Biochemist: The target is a type II toxin-antitoxin system HicB family antitoxin from Sutterellaceae.

Target sequence: MTNELNYKGYKGSSEYSEEDGVWFGKILYIKDLIMYEAEEQEGLYDSFKQAVDEYFEDCKRRGCEPDKPCSGTFNVRVGADMHLELALLAIRKRTSMNEVVKQACAAALRADKKTKEVSFGAGGSATWVSDGFRPEGVLCS

Starting minibinder: MRRFPGRLRNEDGDTEPATITIERLSPGIYRMRVVNENGPVTDPDPSVLRAMYKAVLAEIEAEQ

Structure prediction before any mutation:
């Protein structure tokens, strides 16, 4: 839905911070958190491209393979019996096997998220401290 | 690379231990990690990630 930046198979977000007067984003759909910024919207794409290249160099320095972005498509082996059962379930529900599997995955994620959700609401509901518990929204001084 | 042990607040208002690591790859380009006892914390929205970065950056600059 959101227009995403694209470079070397990676995607990136684009947002504006009125507080800081800068454009910023992160590399999307990978487990690593890589952030980039630019003072003007026109420069953000260049910052994104540099972030991808720097990410590759960082992974090389750490002796790691760069994450490949999640595409939304993946292969699983479920065994022949379960495969048939899913196909028959799709027929009974008058839908596709793809939709049946998507709904099952969504249900699994909902169950896990309820027990471990960490809120990062607007304005910073996430709080970190250098050596202990601190009030919300304030950094250690 | 800097490591910041700390705590994150969940939706219920409870806190849990977490470690935030930050490394500047280039000016304006940073790699971060936020991990708790169960592994990496989920993929935070960019605005939340930026808020965490700004908080840590201010601490790093104050040490110079």
């Amino acid at each position: 839905m959101t227009n995403e930046l694209n470079y070397k198979g990676y995607k990136g977000s684009s947002e504006y911070s009125e507080e800081d007067g800068v454009w910023f984003g992160k590399i999307l759909y990978i487990k690593d958190l890589i952030m980039y910024e630019a003072e003007e919207q026109e420069g953000l794409y260049d910052s994104f491209k540099q972030a991808v290249d720097e990410y590759f160099e960082d992974c090389k320095r750490r002796g790691c393979e760069p994450d490949k972005p999640c595409s939304g498509t993946f292969n699983v082996r479920v065994g022949a019996d379960m495969h048939l059962e899913l196909a028959l379930l799709a027929i009974r529900k008058r839908t596709s096997m793809n939709e049946v599997v998507k709904q099952a995955c969504a249900a699994a994620l909902r169950a896990d998220k309820k027990t471990k959700e960490v809120s990062f609401g607007a304005g910073g509901s996430a709080t970190w401290v250098s050596d202990g518990f601190r009030p919300e929204g304030v950094l250690c001084s | 690379m800097r490591r910041f042990p700390g705590r994150l607040r969940n939706e219920d208002g409870d806190t849990e231990p977490a470690t935030i690591t930050i490394e500047r790859l280039s000016p304006g380009i940073y790699r971060m990690r936020v991990v708790n006892e169960n592994g990496p914390v989920t993929d935070p929205d960019p605005s939340v990630l930026r808020a965490m970065y700004k908080a840590v950056l201010a601490e790093i600059e104050a040490e110079q």

All structures and binding effects we discuss are computed, not measured.

What does T15Y do to the binder?

Structural biologist: Predicted binding is essentially unchanged. Thr15, on the binder's second strand, has no steady partner. Tyrosine hydrogen-bonds to the backbone of target Ala126 and rests against Val129, but for no evident benefit, so the starting design remains the incumbent.

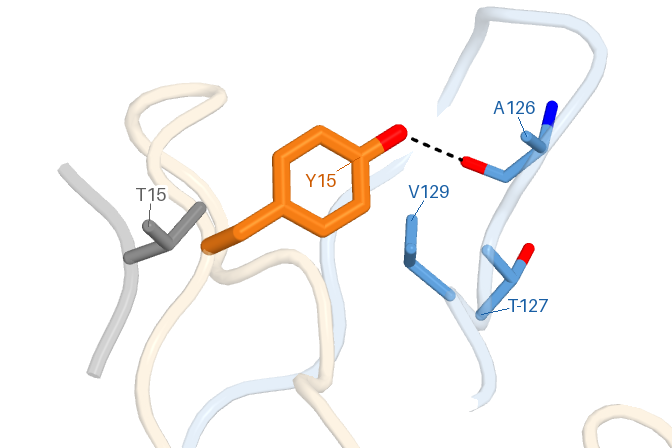
T15Y near target Ala126 and Val129, with the old side chain overlaid in gray, the new one in orange and target residues in blue. Throughout, dashed lines are the polar contacts of just the one model drawn; only those that persist from model to model count as bonds in the text.

Biochemist: And I29K?

Structural biologist: Predicted affinity falls sharply. Ile29, on the binder's third strand, lies against target helix residues Gln50, Ala51 and Glu54. The mutant cannot be placed reliably, probably because this site suits a branched hydrocarbon better than a flexible, charged side chain.

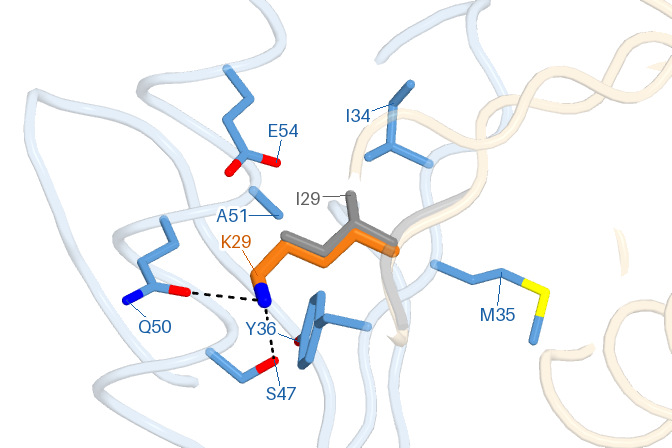
I29K beside target Tyr36, Gln50, Ala51 and Glu54.

Biochemist: What about M32L?

Structural biologist: Computed binding holds level, and the incumbent stays. Either residue on the binder's third strand makes a backbone hydrogen bond with target Leu33, an interaction that needs no side-chain atoms. Elsewhere, binder Val56 loses contact with target Trp128.

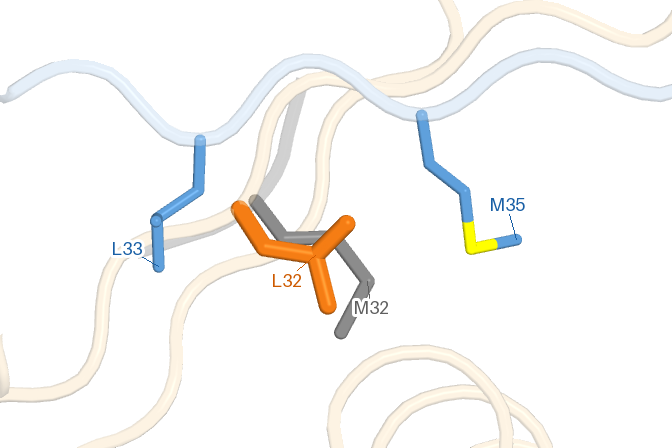
M32L with target Leu33 and Met35.

Biochemist: How does D43P+K54R fare?

Structural biologist: The pair is predicted to destabilize the complex. In a binder loop, proline trades Asp43's salt bridge to target Lys26 for packing against Leu33. On the binder's helix, arginine keeps Lys54's bridges to target Glu19 and Asp20. The pose shifts, and binder Pro44 loses its contacts. The loop seems the likelier cause, though neither replacement is isolated.

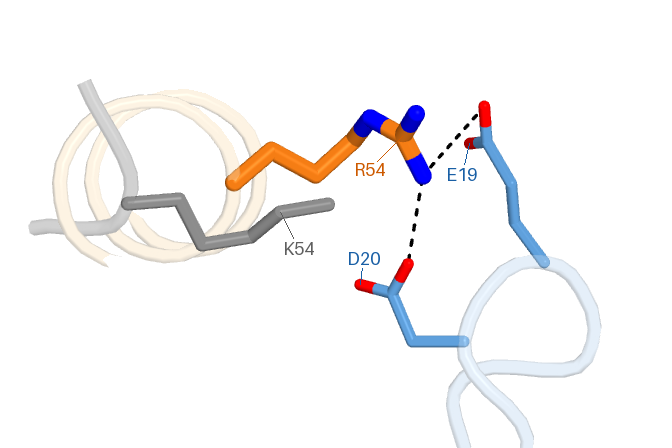
K54R with target Glu19 and Asp20.

Biochemist: What happens with Y30F+A55L?

Structural biologist: Predicted affinity decreases. Binder strand position 30 keeps its backbone bond to target Met35, and helix position 55 still touches target Trp128. The binder moves, gaining salt bridges but losing its Ser26 hydrogen bond to target Glu54 and some Arg31 packing. These contacts single out neither replacement.

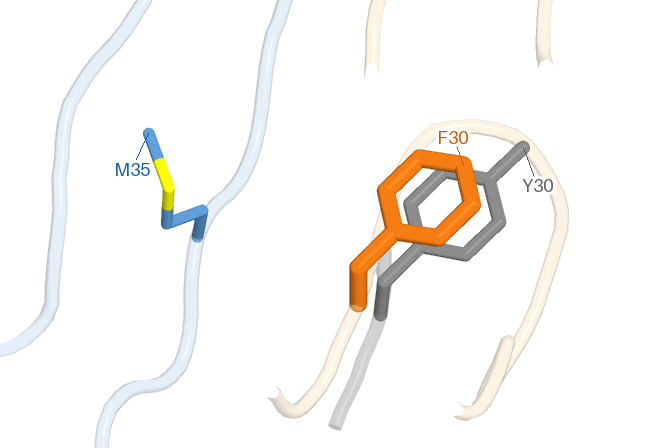
Y30F beside target Met35.

Biochemist: And N10A+P46V?

Structural biologist: Computed binding goes down, and the mutant's placement is uncertain. Asn10, on the binder's first strand, only grazes the target, whereas Pro46 in its helix nestles against target Glu15, Phe24 and Lys26. Disturbing that fit is a plausible cause, but the replacements come together.

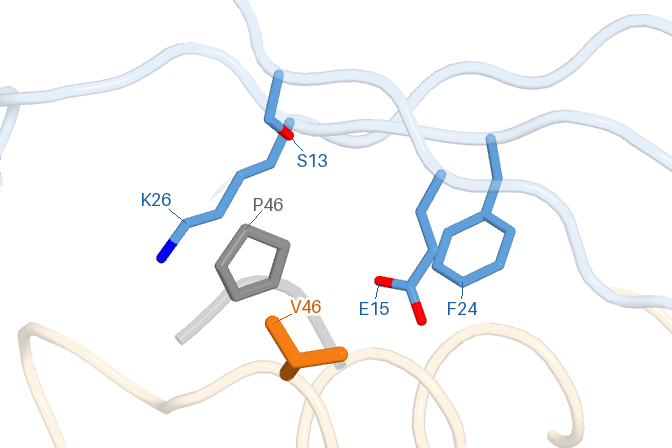
P46V among target Glu15, Phe24 and Lys26.

Biochemist: What does P27R+N38R do?

Structural biologist: Predicted affinity rises, making this mutant the incumbent. The contacts do not explain why. Binder loop position 27 has no steady partner before or after, and loop position 38 gives up its contact with target Lys116. The pose shifts, and neither arginine can take the credit alone.

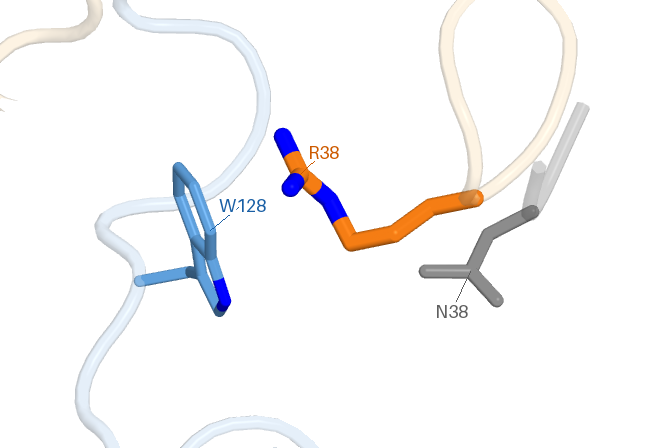
N38R with target Trp128, the old binder overlaid on the new pose.

Biochemist: On that background, what about N10L+A58Q?

Structural biologist: Predicted binding is reduced. In the incumbent, binder Asn10 lies against target Trp128; in the shifted mutant, leucine merely brushes target Ser125 and Ala126. Binder helix position 58 makes no lasting contact either way. The lost packing may matter, though the two effects cannot be separated.

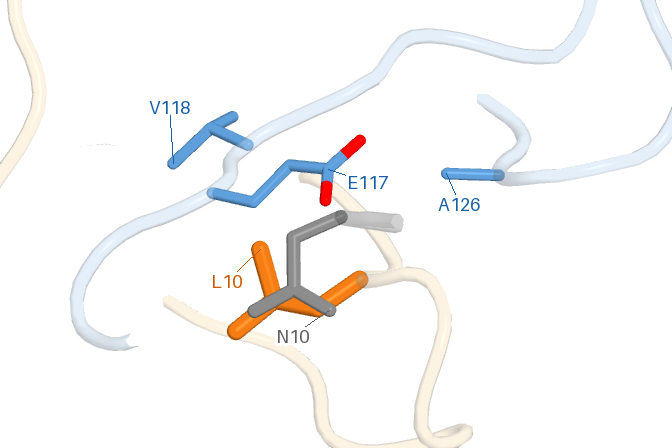
N10L overlaid near target Glu117, Val118 and Ala126.

Biochemist: And M32I+M52F?

Structural biologist: Predicted affinity decreases steeply, leaving no dependable pose. Binder Met32 pairs with target Leu33 and touches Met35, while Met52 in the binder's helix skims target Phe133. Since leucine is tolerated at 32 in the starting design, isoleucine's branching near the backbone or phenylalanine's bulk could be responsible.

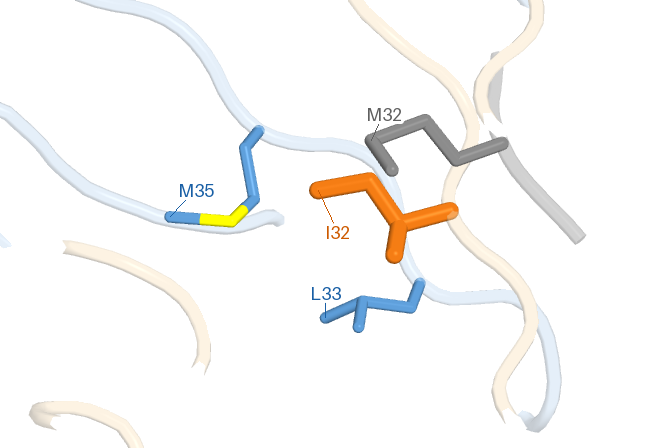
M32I with target Leu33 and Met35.

Biochemist: How does A18V fare?

Structural biologist: Predicted binding is improved, and valine joins both arginines in the incumbent. Ala18, on the binder's second strand, hardly reaches target Phe133, and valine has no steady partner. The effect looks indirect: the binder resettles, shedding some packing while its Glu23 and Arg31 gain salt bridges to target Arg62 and Asp32, respectively.

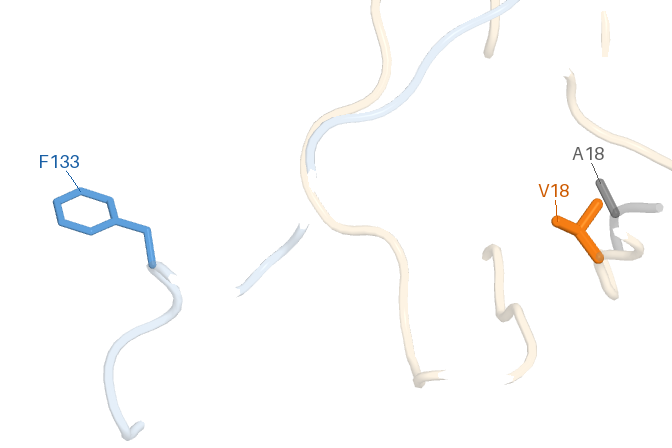
A18V with target Phe133.

Biochemist: What about E23D?

Structural biologist: Predicted affinity stays about the same, so glutamate remains. On the binder's second strand, Glu23 bridges to target Arg62 but also sits near negatively charged Asp58. The shorter aspartate engages neither, so losing an attraction may be offset by losing a repulsion.

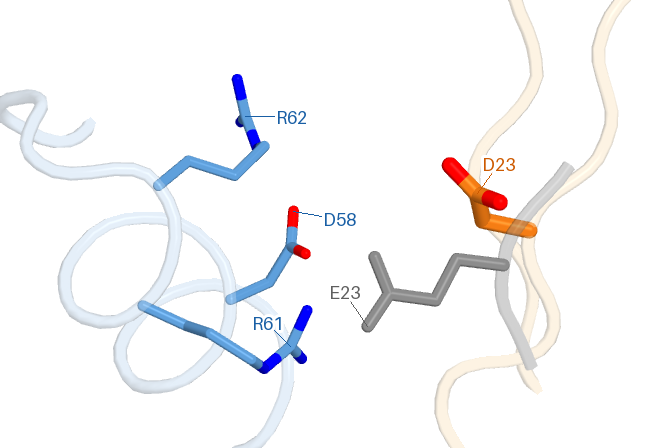
E23D near target Asp58, Arg61 and Arg62.

Biochemist: And E11D?

Structural biologist: Computed binding hardly moves, and the incumbent stands. Both acidic side chains in this binder loop lean on target Lys116, suggesting that their length matters little.

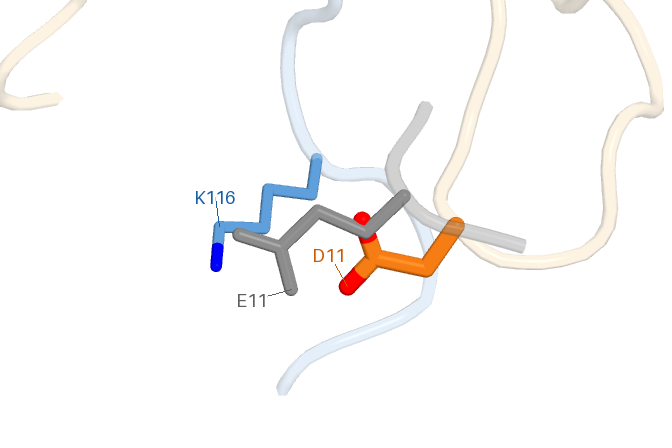
E11D overlaid beside target Lys116.

Biochemist: What does K54N do?

Structural biologist: Predicted binding is effectively unchanged, and lysine is retained. Binder Lys54's salt bridges to target Glu19 and Asp20 give way to a hydrogen bond with Asp20, while binder Arg38 picks up target Lys116. Positive charge at 54 appears dispensable.

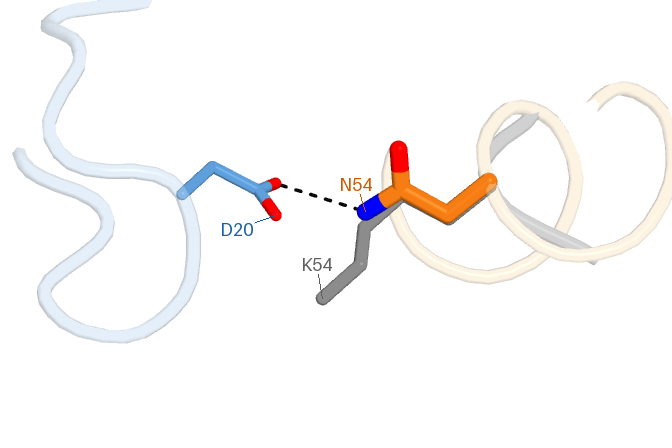
K54N overlaid beside target Asp20.

Biochemist: What happens with N36Q+R50E?

Structural biologist: This mutant is predicted to destabilize the complex severely, and no trustworthy pose emerges. Binder loop residue Asn36 has no regular partner, but helix residue Arg50 lies against target Phe24 and bridges to Asp20 and Glu37. Glutamate would probably repel those acids, although a contribution from N36Q cannot be excluded.

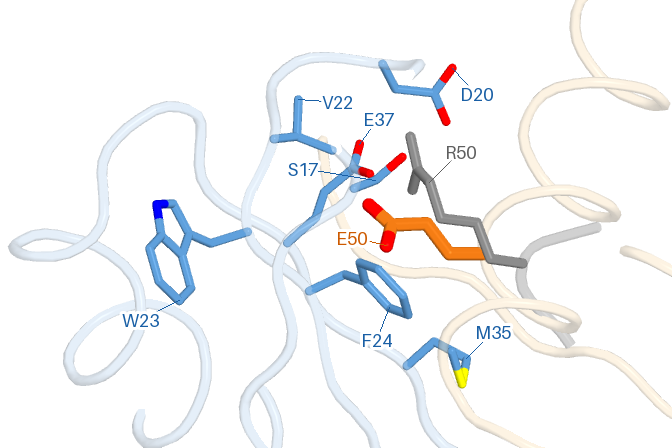
R50E laid onto the earlier pose, with target Asp20, Phe24 and Glu37.

Biochemist: And P46L?

Structural biologist: Computed binding goes down a long way. Leucine on the binder's helix still meets target Phe24 and Lys26 but exchanges Glu15 for Gly25. The pose shifts, and binder Arg31 loses its bridge to target Asp32. Together with the valine-containing mutant, this suggests that proline's compact ring fits particularly well.

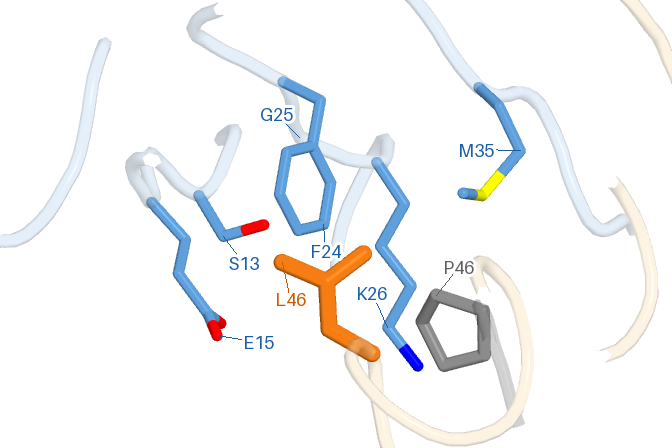
P46L among target Glu15, Phe24, Gly25 and Lys26.

Biochemist: How does Y30F+R50L fare?

Structural biologist: Predicted affinity falls markedly. Binder Phe30 keeps the backbone bond to target Met35 but lacks tyrosine's packing there. Binder Leu50 still touches target Phe24 but cannot bridge to Asp20 or Glu37. Both mutants lacking Arg50 suffer badly, pointing to its charge, though each carries another replacement.

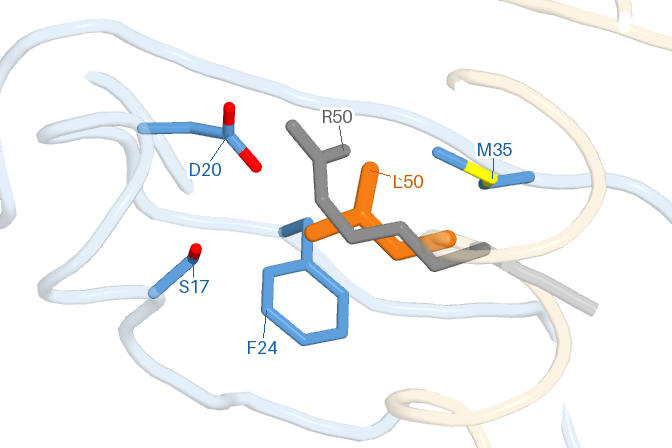
R50L overlaid near target Asp20, Phe24 and Met35.

Biochemist: What about L8F+R38N?

Structural biologist: Predicted binding is reduced. On the binder's first strand, phenylalanine reaches target Lys116 and Val118 where Leu8 has no stable contact; binder position 38 stays unengaged. The pose shifts, adding backbone bonds to target Glu117 and Ser119 but losing the one to Glu37, along with packing on Met35. That exchange may be unfavorable.

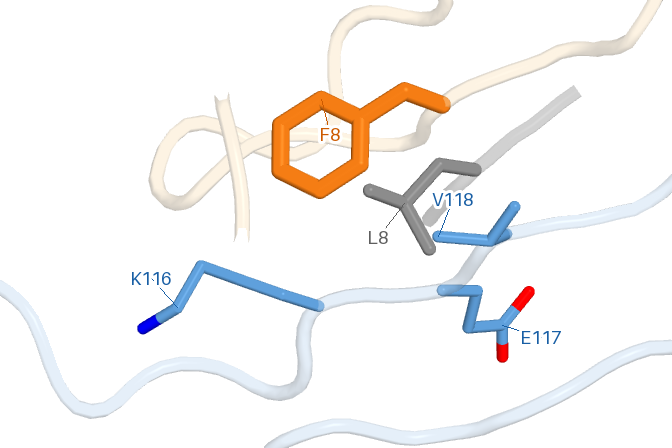
L8F overlaid near target Lys116, Glu117 and Val118.

Biochemist: And L49R?

Structural biologist: Predicted affinity decreases greatly, with no convincing placement for the mutant. Leu49, on the binder's helix, sits against target Leu33 and Met35. That nonpolar patch probably accommodates a long, charged arginine poorly.

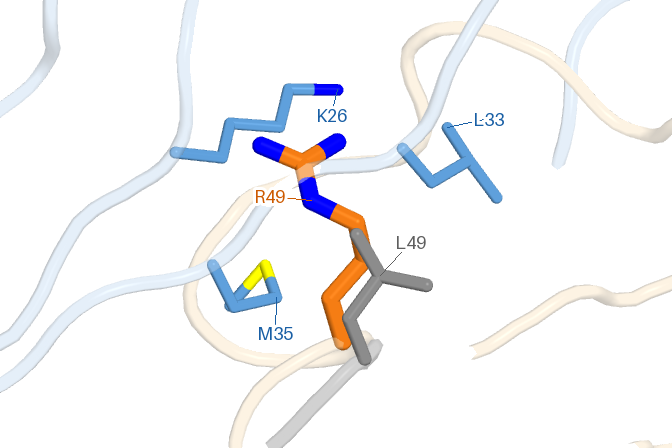
L49R laid onto the earlier pose, with target Lys26, Leu33 and Met35.

Biochemist: Which design is best overall?

Structural biologist: The one carrying A18V+P27R+N38R. Its predicted binding is greatly improved over the start, and its interface is modelled with confidence.

Final sequence: MRRFPGRLRNEDGDTEPVTITIERLSRGIYRMRVVNERGPVTDPDPSVLRAMYKAVLAEIEAEQ

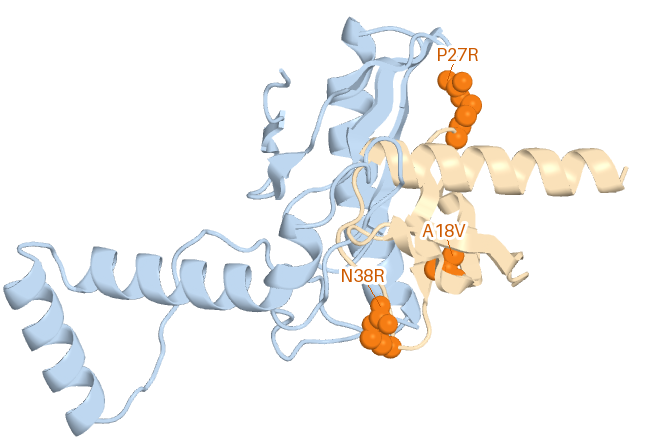
The final complex, with the target pale blue, the binder pale orange and side chains that differ from the start as orange spheres.

Biochemist: What does this target want from a binder?

Structural biologist: The predictions favor backbone pairing of binder Gly28, Tyr30 and Met32 with target Glu37, Met35 and Leu33. Around that, they favor well-fitted nonpolar binder side chains: Ile29 against the target helix, compact Pro46 by target Phe24, and Leu49 over target Leu33 and Met35.

Complementary charges appear useful too, especially binder Arg50 facing target Asp20 and Glu37, and perhaps binder Asp43 facing target Lys26, though both inferences rest on double mutants. Binder Val18 and the Arg27 and Arg38 pair are favored without steady contacts of their own, while positions 11, 15, 23 and 54 show some latitude.

The predictions argue against positive charge at binder positions 29 and 49, extra bulk at 46, and probably removing the charge at 50. New contacts with the target's C-terminal stretch offer no dependable gain, particularly when they come at the expense of the central strand pairing.